The starting design is a 64-residue, three-helix minibinder that lays its first two helices against a largely helical surface of a tick transposon protein from Rhipicephalus, possibly a single domain of it. The structures and outcomes here are all computed, so read every effect on binding as a prediction.

Target sequence: MTARDLDTCFRFVSQATGTMLCTLEWVDYPWLPGVRKWRKKTLVIAALRRAVEKGSSRQVRLDRVAFLYCWLSSLNLLPVWTLFRFTVAVAKAGGYKAAHLVEHMASALKVLGHRTTSTVTEDKTAVYGCILVDDPEPRAPAHVICVCLWCKLPYMAVYAPNEKIHSDLGVLLAAVLDCDPRRQVCGIYDDLDSARTKALYDALLLSHGSKPVERSLREMN

Starting binder: MSAEEIFIERQIKILKKELKNGKNLERALIFVAALLGFYPDTPFKEELKELYEELKEAIKKKKK

Here is the predicted structure of the unmutated complex.
């Protein structure tokens, strides 16, 4: 992990509103600064950056950055997500718990020779994972992979801005999903909100086929 | 406010703009239904129900 990696993460963190920063108050991590303690969001963001930098080891600092990427994902602060649909067969074959899927992806990358750190956060309806690929090459940037899964939807969204990891990610997804991931792509979206909107919309339509919208809504209520 | 509530609030703003502009009303109606079904405990539940009925009425006017 380099200072440039931290700068990249904090460029996204800087786009958060005060309301978004207040969501950190619901997370009981001792290293997080108190948001209400600071009068301005710029002071909160500076305190967050110092809290990451003060991590006692490389691994602790990587864990803190991975958490921040999960948080950024949950707040729609990361651009460009690819949406995948699981097949019914995968879901019925004993589908993975979302956290296990992220761990499986990270382990598969380690088998491919990568040094990885991963973390998972959850809310009521979604799981957010981050895998940081921090290979020991001097001055190489870390590769970030973020994943969002919705507990009741057969969809997964992936954020992977570094094209150098895309070949390994494709192999990984093929192994984890037990299918060609290219056949499972629903689209590429400018942000996670757009991907989530598509997943919710399509899940409703697929469960009801060509039924009139009014009938479908009645069956939901 | 949670991250989920922030998401739903943003979607409501977009949906109200679509209603005002008369654009994509059938898709908007389906999406409001999806939000109500997937987020049954949302504090925005009554606002989403009202928006659903407004979208239904707007669609009826266009068909006439």
């Amino acid at each position: 992990m380099t200072a440039r990696d931290l700068d990249t993460c904090f460029r996204f963190v800087s786009q958060a509103t005060g309301t978004m920063l207040c969501t950190l108050e619901w997370v009981d991590y001792p290293w997080l600064p108190g948001v209400r303690k600071w009068r301005k969001k710029t002071l909160v963001i500076a305190a967050l950056r110092r809290a990451v930098e003060k991590g006692s080891s490389r691994q602790v600092r990587l864990d803190r950055v991975a958490f921040l990427y999960c948080w950024l994902s949950s707040l729609n602060l990361l651009p460009v997500w690819t949406l995948f649909r699981f097949t019914v067969a995968v879901a019925k074959a004993g589908g993975y718990k979302a956290a296990h899927l992220v761990e499986h992806m990270a382990s598969a990358l380690k088998v491919l020779g990568h040094r990885t750190t991963s973390t998972v956060t959850e809310d009521k309806t979604a799981v957010y994972g981050c895998i940081l690929v921090d290979d020991p090459e001097p001055r190489a940037p870390a590769h970030v992979i973020c994943v969002c899964l919705w507990c009741k939807l057969p969809y997964m969204a992936v954020y992977a801005p570094n094209e150098k990891i895309h070949s390994d990610l494709g192999v990984l997804l093929a192994a984890v999903l037990d299918c060609d991931p290219r056949r499972q792509v629903c689209g590429i979206y400018d942000d996670l909100d757009s991907a989530r909107t598509k997943a919710l919309y399509d899940a409703l339509l697929l469960s009801h086929g060509s039924k009139p919208v009014e009938r479908s809504l009645r069956e939901m209520n | 406010m949670s991250a989920e509530e922030i998401f739903i609030e943003r979607q409501i703003k977009i949906l109200k703009k679509e209603l005002k502009n008369g654009k994509n009303l059938e898709r908007a109606l389906i999406f409001v239904a999806a939000l109500l079904g997937f987020y049954p405990d949302t504090p925005f539940k009554e606002e989403l129900k009202e928006l659903y009925e407004e979208l239904k009425e707007a669609i009826k006017k266009k068909k006439k």

On binder helix 1, F7 rests against target D193, R196 and L200, while R10 forms a salt bridge and Q11 a hydrogen bond with that same aspartate. Helix 2 presents I30, F31, A34 and F38 to a mostly hydrophobic stretch that includes target L200, Y201 and L204. On helix 3, Y52 meets target L217 and K56 pairs with target E214. Each mutant is made from, and compared with, the best design so far, called the template.

The first mutant combines F7E, F31Y and L35F, and is predicted to be severely damaging. It cannot be placed reliably on the target. F7E puts a negative charge where a ring lay beside target D193, which could be repulsive, but the other changes add bulk near target L200 and may share the blame.

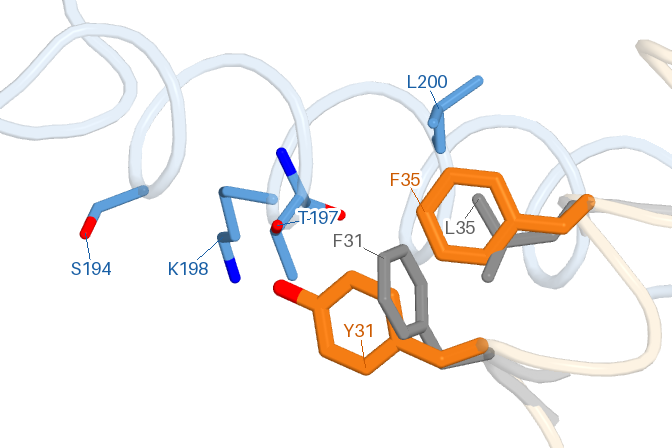
F31Y and L35F are laid onto the earlier pose near target T197 and L200, with old side chains gray, new ones orange and target residues blue. Dashes in these pictures mark polar contacts in a single prediction; the discussion ignores those that don't recur across predictions.

F7Y alone is expected to reduce affinity. The binder adopts a different pose, with Y7 hydrogen bonding to the backbone of target A175 and touching target D178. The original site by target R196 and L200 apparently accommodates even an added hydroxyl poorly.

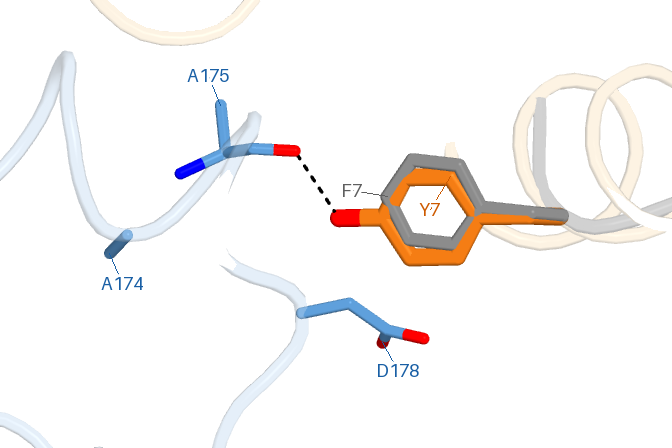
F7Y is shown near target A174, A175 and D178, with the old binder laid onto the new pose.

Together, I6L, I30L and Y52R are predicted to be harmful. L6 keeps its neighbors, target T19 and M20, while L30 trades target L205 and V213 for L204 and L217. R52 gives up the tyrosine's contact with target L217, and the K56 salt bridge disappears. Poorer hydrophobic fit along helices 2 and 3 is a plausible cause.

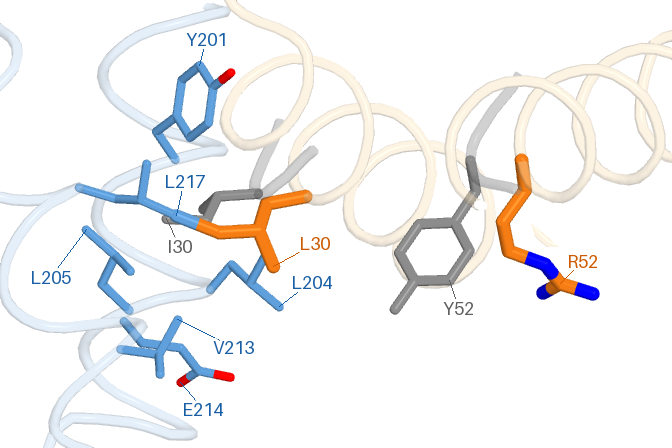
I30L and Y52R are shown with target Y201, L204, L205 and L217.

Three glutamines, R27Q, L29Q and F38Q, are predicted to be damaging. Q27 still lies against target Y201, but Q29 lets go of target V213. Q38 hydrogen bonds to the backbone of target C151 and keeps L153 and L200 as partners, while losing T125 and W150. The new bond may not repay the nonpolar surface given up.

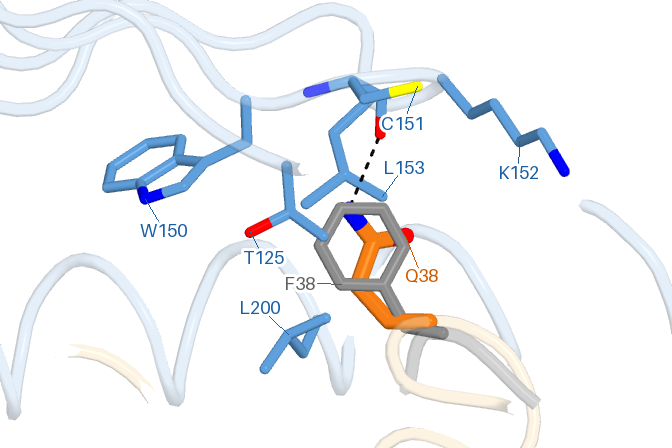
F38Q is shown among target T125, W150, C151, L153 and L200.

With F7E, I30D and Y39M, affinity is expected to fall sharply. No dependable binding mode emerges. Acids replace both F7 and the isoleucine that lay among target Y201, L205 and V213, and burying charge is generally costly. Y39, in the loop after helix 2, had touched target T125, and the effect of replacing it cannot be separated out.

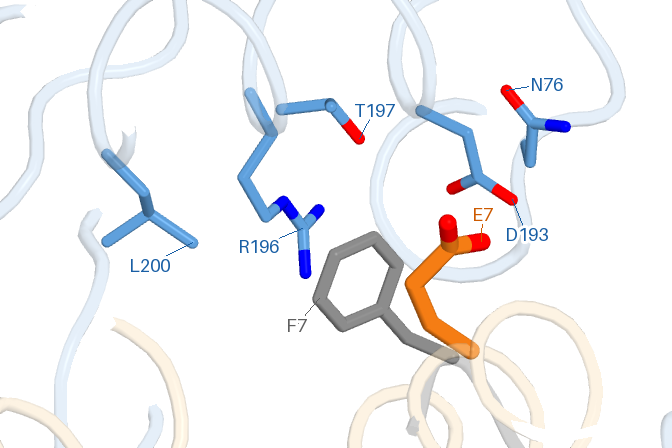
F7E is laid onto the earlier pose beside target D193, R196 and L200.

The combination of E4S, F38Y and K64Q is predicted to be tolerated, with no clear gain. S4 removes a negative charge near target D123 but also a hydrogen bond to target T125. Y38 bonds to the backbone of target T125 and C151, and position 64 stays off the interface. Binder A3 loses target L75 and the K56 salt bridge opens, so gains and losses may cancel.

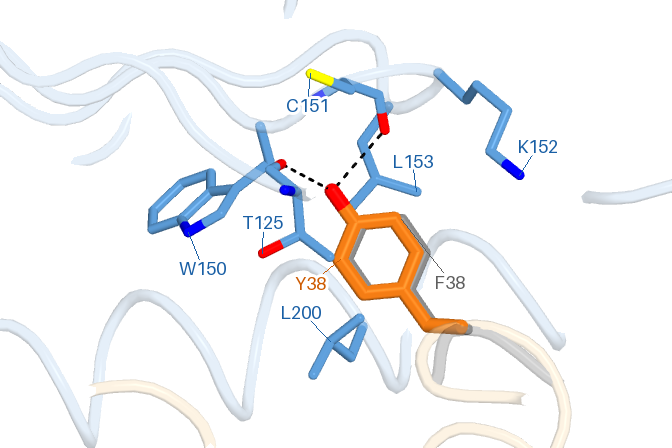
F38Y is shown with target T125, C151, L153 and L200.

A3P is predicted to be harmless, leaving binding about level. Proline retains the contacts with target S74 and L75 and adds T23. It often fits in the first turn of a helix, which probably explains why it is accepted here.

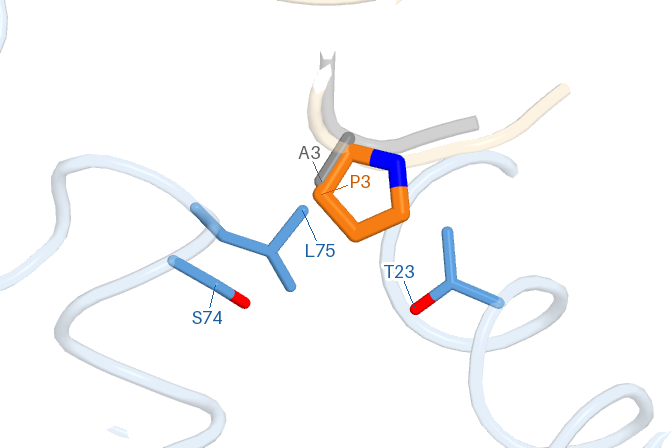
A3P is shown beside target T23, S74 and L75.

L29A is expected to leave affinity much as it is. The leucine leaned on target V213, whereas alanine only grazes target L217, and the K56 salt bridge is lost again. This part of helix 2 seems to contribute little.

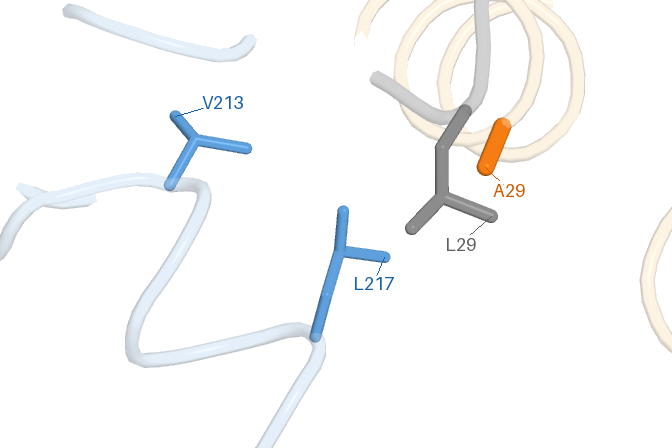
L29A is shown near target V213 and L217.

F31I is predicted to be advantageous, and it becomes the template. Isoleucine keeps target T197 but no longer reaches L200. Elsewhere, binder F38 gains target A203 and M220 and binder Y39 gains L200, although F38 leaves target T125 and A3 leaves L75. The smaller side chain may let the end of helix 2 settle more closely.

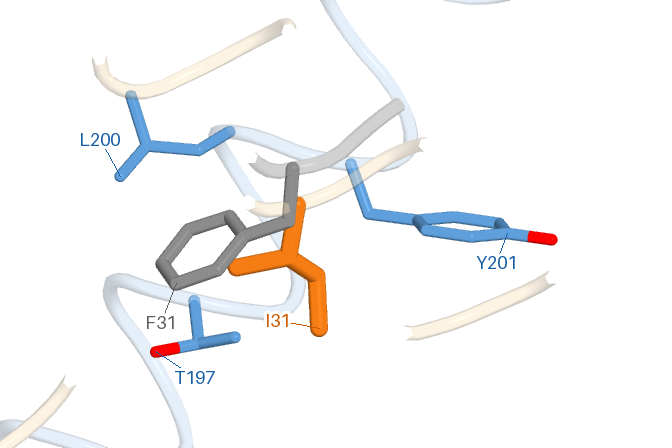
F31I is shown with target T197, L200 and Y201.

On this template, K56A is predicted to be tolerated, with little effect. It removes the salt bridge to target E214, and binder Y52 loses that glutamate too. Ion pairs at an interface edge often add little, probably because water serves the charges nearly as well.

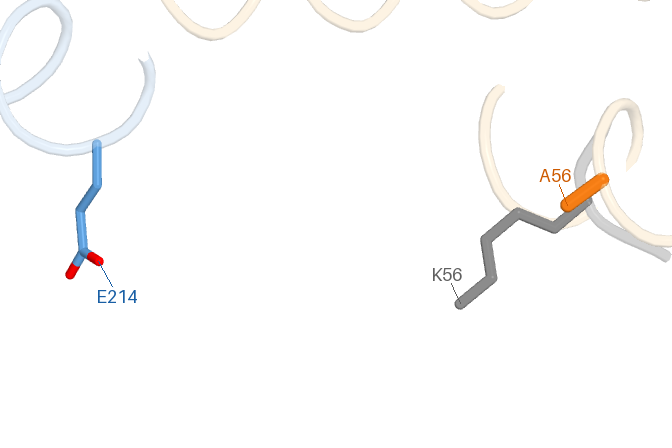
K56A is shown beside target E214.

The single change L35F is predicted to be harmful. Leucine only brushed target L200, and phenylalanine now presses against it, but binder Q11 loses a hydrogen bond to target T197. The ring may wedge the surfaces apart, so added contact need not mean better fit.

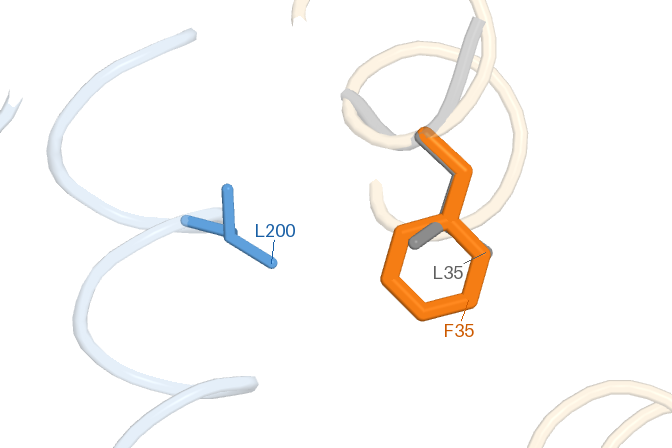
L35F is shown next to target L200.

A mutant carrying A34L, L36Y and F38L is expected to reduce affinity greatly. Its position on the target becomes uncertain. In the template, A34 nestles against target L200 and L204, L36 touches target L217, and F38 spans target L153, L200, A203 and M220. Crowding at 34 or 36, or the missing ring at 38, could be responsible.

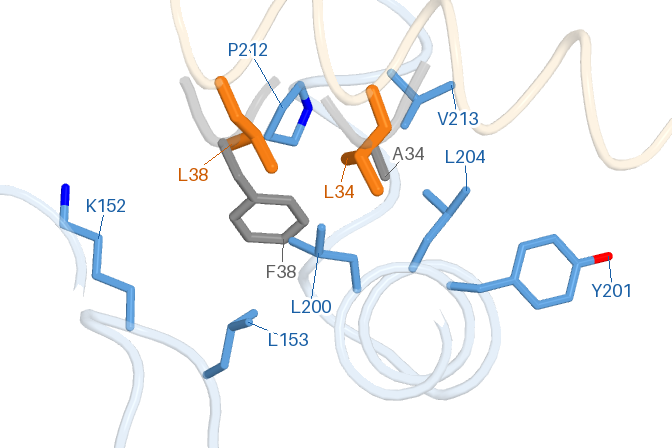
A34L and F38L are shown with target L153, L200, Y201 and L204.

L35Y, F38M and Y52R together are predicted to be very damaging. Modeling finds no trustworthy complex. This mutant again places a ring at 35, and it removes both the ring at 38 and the tyrosine that met target V213 and E214. Their separate effects are unresolved.

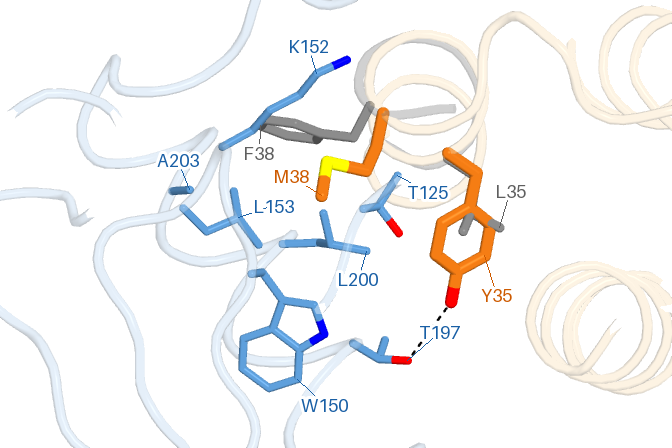
L35Y and F38M are shown with target L153, T197, L200 and A203.

By itself, A34R is predicted to be extremely harmful. The binder no longer has a well-defined place on the target. Alanine's methyl group fits against target L200 and L204, and a long, charged arginine probably finds neither room nor a partner there.

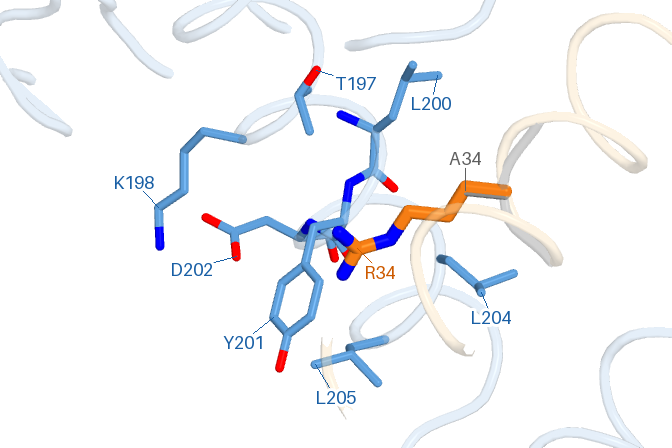
A34R is laid onto the earlier pose among target L200, Y201 and L204.

The set E4S, G37Y and F38Y is expected to enhance affinity, and all three changes pass into the template. S4 replaces an acid near target D123 with hydrogen bonds to target D123, T125 and R196, while binder residues 1 to 3 gain contacts with target W26, D123 and Y128. Where glycine only skimmed target M220, Y37 covers L204, H208 and M220. Y38 lies among target K152, L153, L200, A203 and L204, and bonds to S207 and the A203 backbone. E4S and F38Y were neutral alongside K64Q, which hints at a role for Y37, but that template still had F31, so no single change can take the credit.

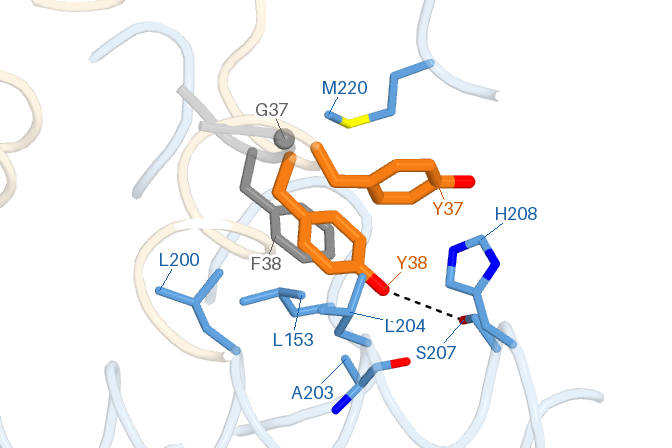
G37Y and F38Y are shown with target A203, L204, S207, H208 and M220.

S4G, I30T and I31T in combination are predicted to be damaging. G4 keeps only the backbone bond to target D123, and binder S2 and A3 lose target D123 and Y128. T30 still meets target Y201 and L205, but T31 is left just grazing target T197 and Y201. The lost serine hydroxyl and a more polar helix 2 may both contribute.

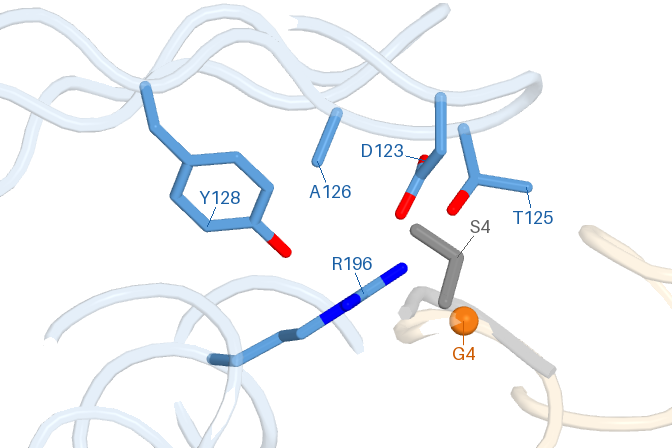
S4G is shown with target D123, T125, Y128 and R196.

The best design overall carries E4S, F31I, G37Y and F38Y. It is predicted to bind far better than the starting design, and its interface is modeled with confidence.

Final binder: MSASEIFIERQIKILKKELKNGKNLERALIIVAALLYYYPDTPFKEELKELYEELKEAIKKKKK

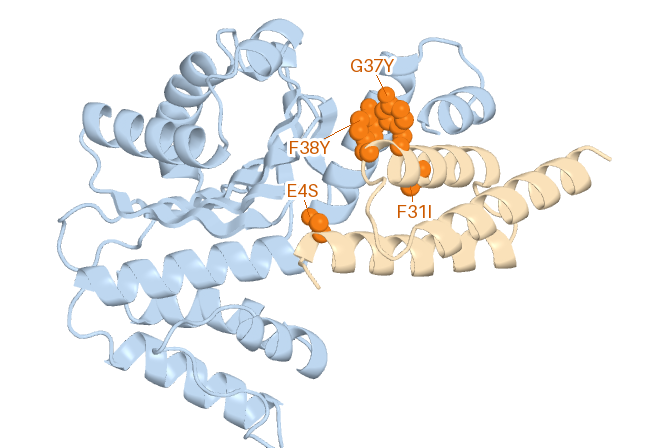
The final complex is shown with the target pale blue, the binder pale orange and the side chains that differ from the start as orange spheres.

The predictions favor a binder that covers the target's hydrophobic stretch around L200, Y201 and L204 without crowding it. That means phenylalanine at binder position 7, a small residue at 34, isoleucine rather than phenylalanine at 31 and leucine rather than phenylalanine at 35. On evidence from combined changes, they also favor isoleucine at 30, tyrosines at 37 and 38 reaching toward target H208 and S207, and serine at 4 among target D123, T125 and R196. Binder R10 and Q11 supply polar partners for target D193, though neither was varied, and positions 3, 29 and 56 appear flexible in what they accept. The substitutions to avoid are tyrosine at 7, a large charged residue at 34, a ring at 35 and, less certainly, acids at 7 or 30 and loss of the ring at 38.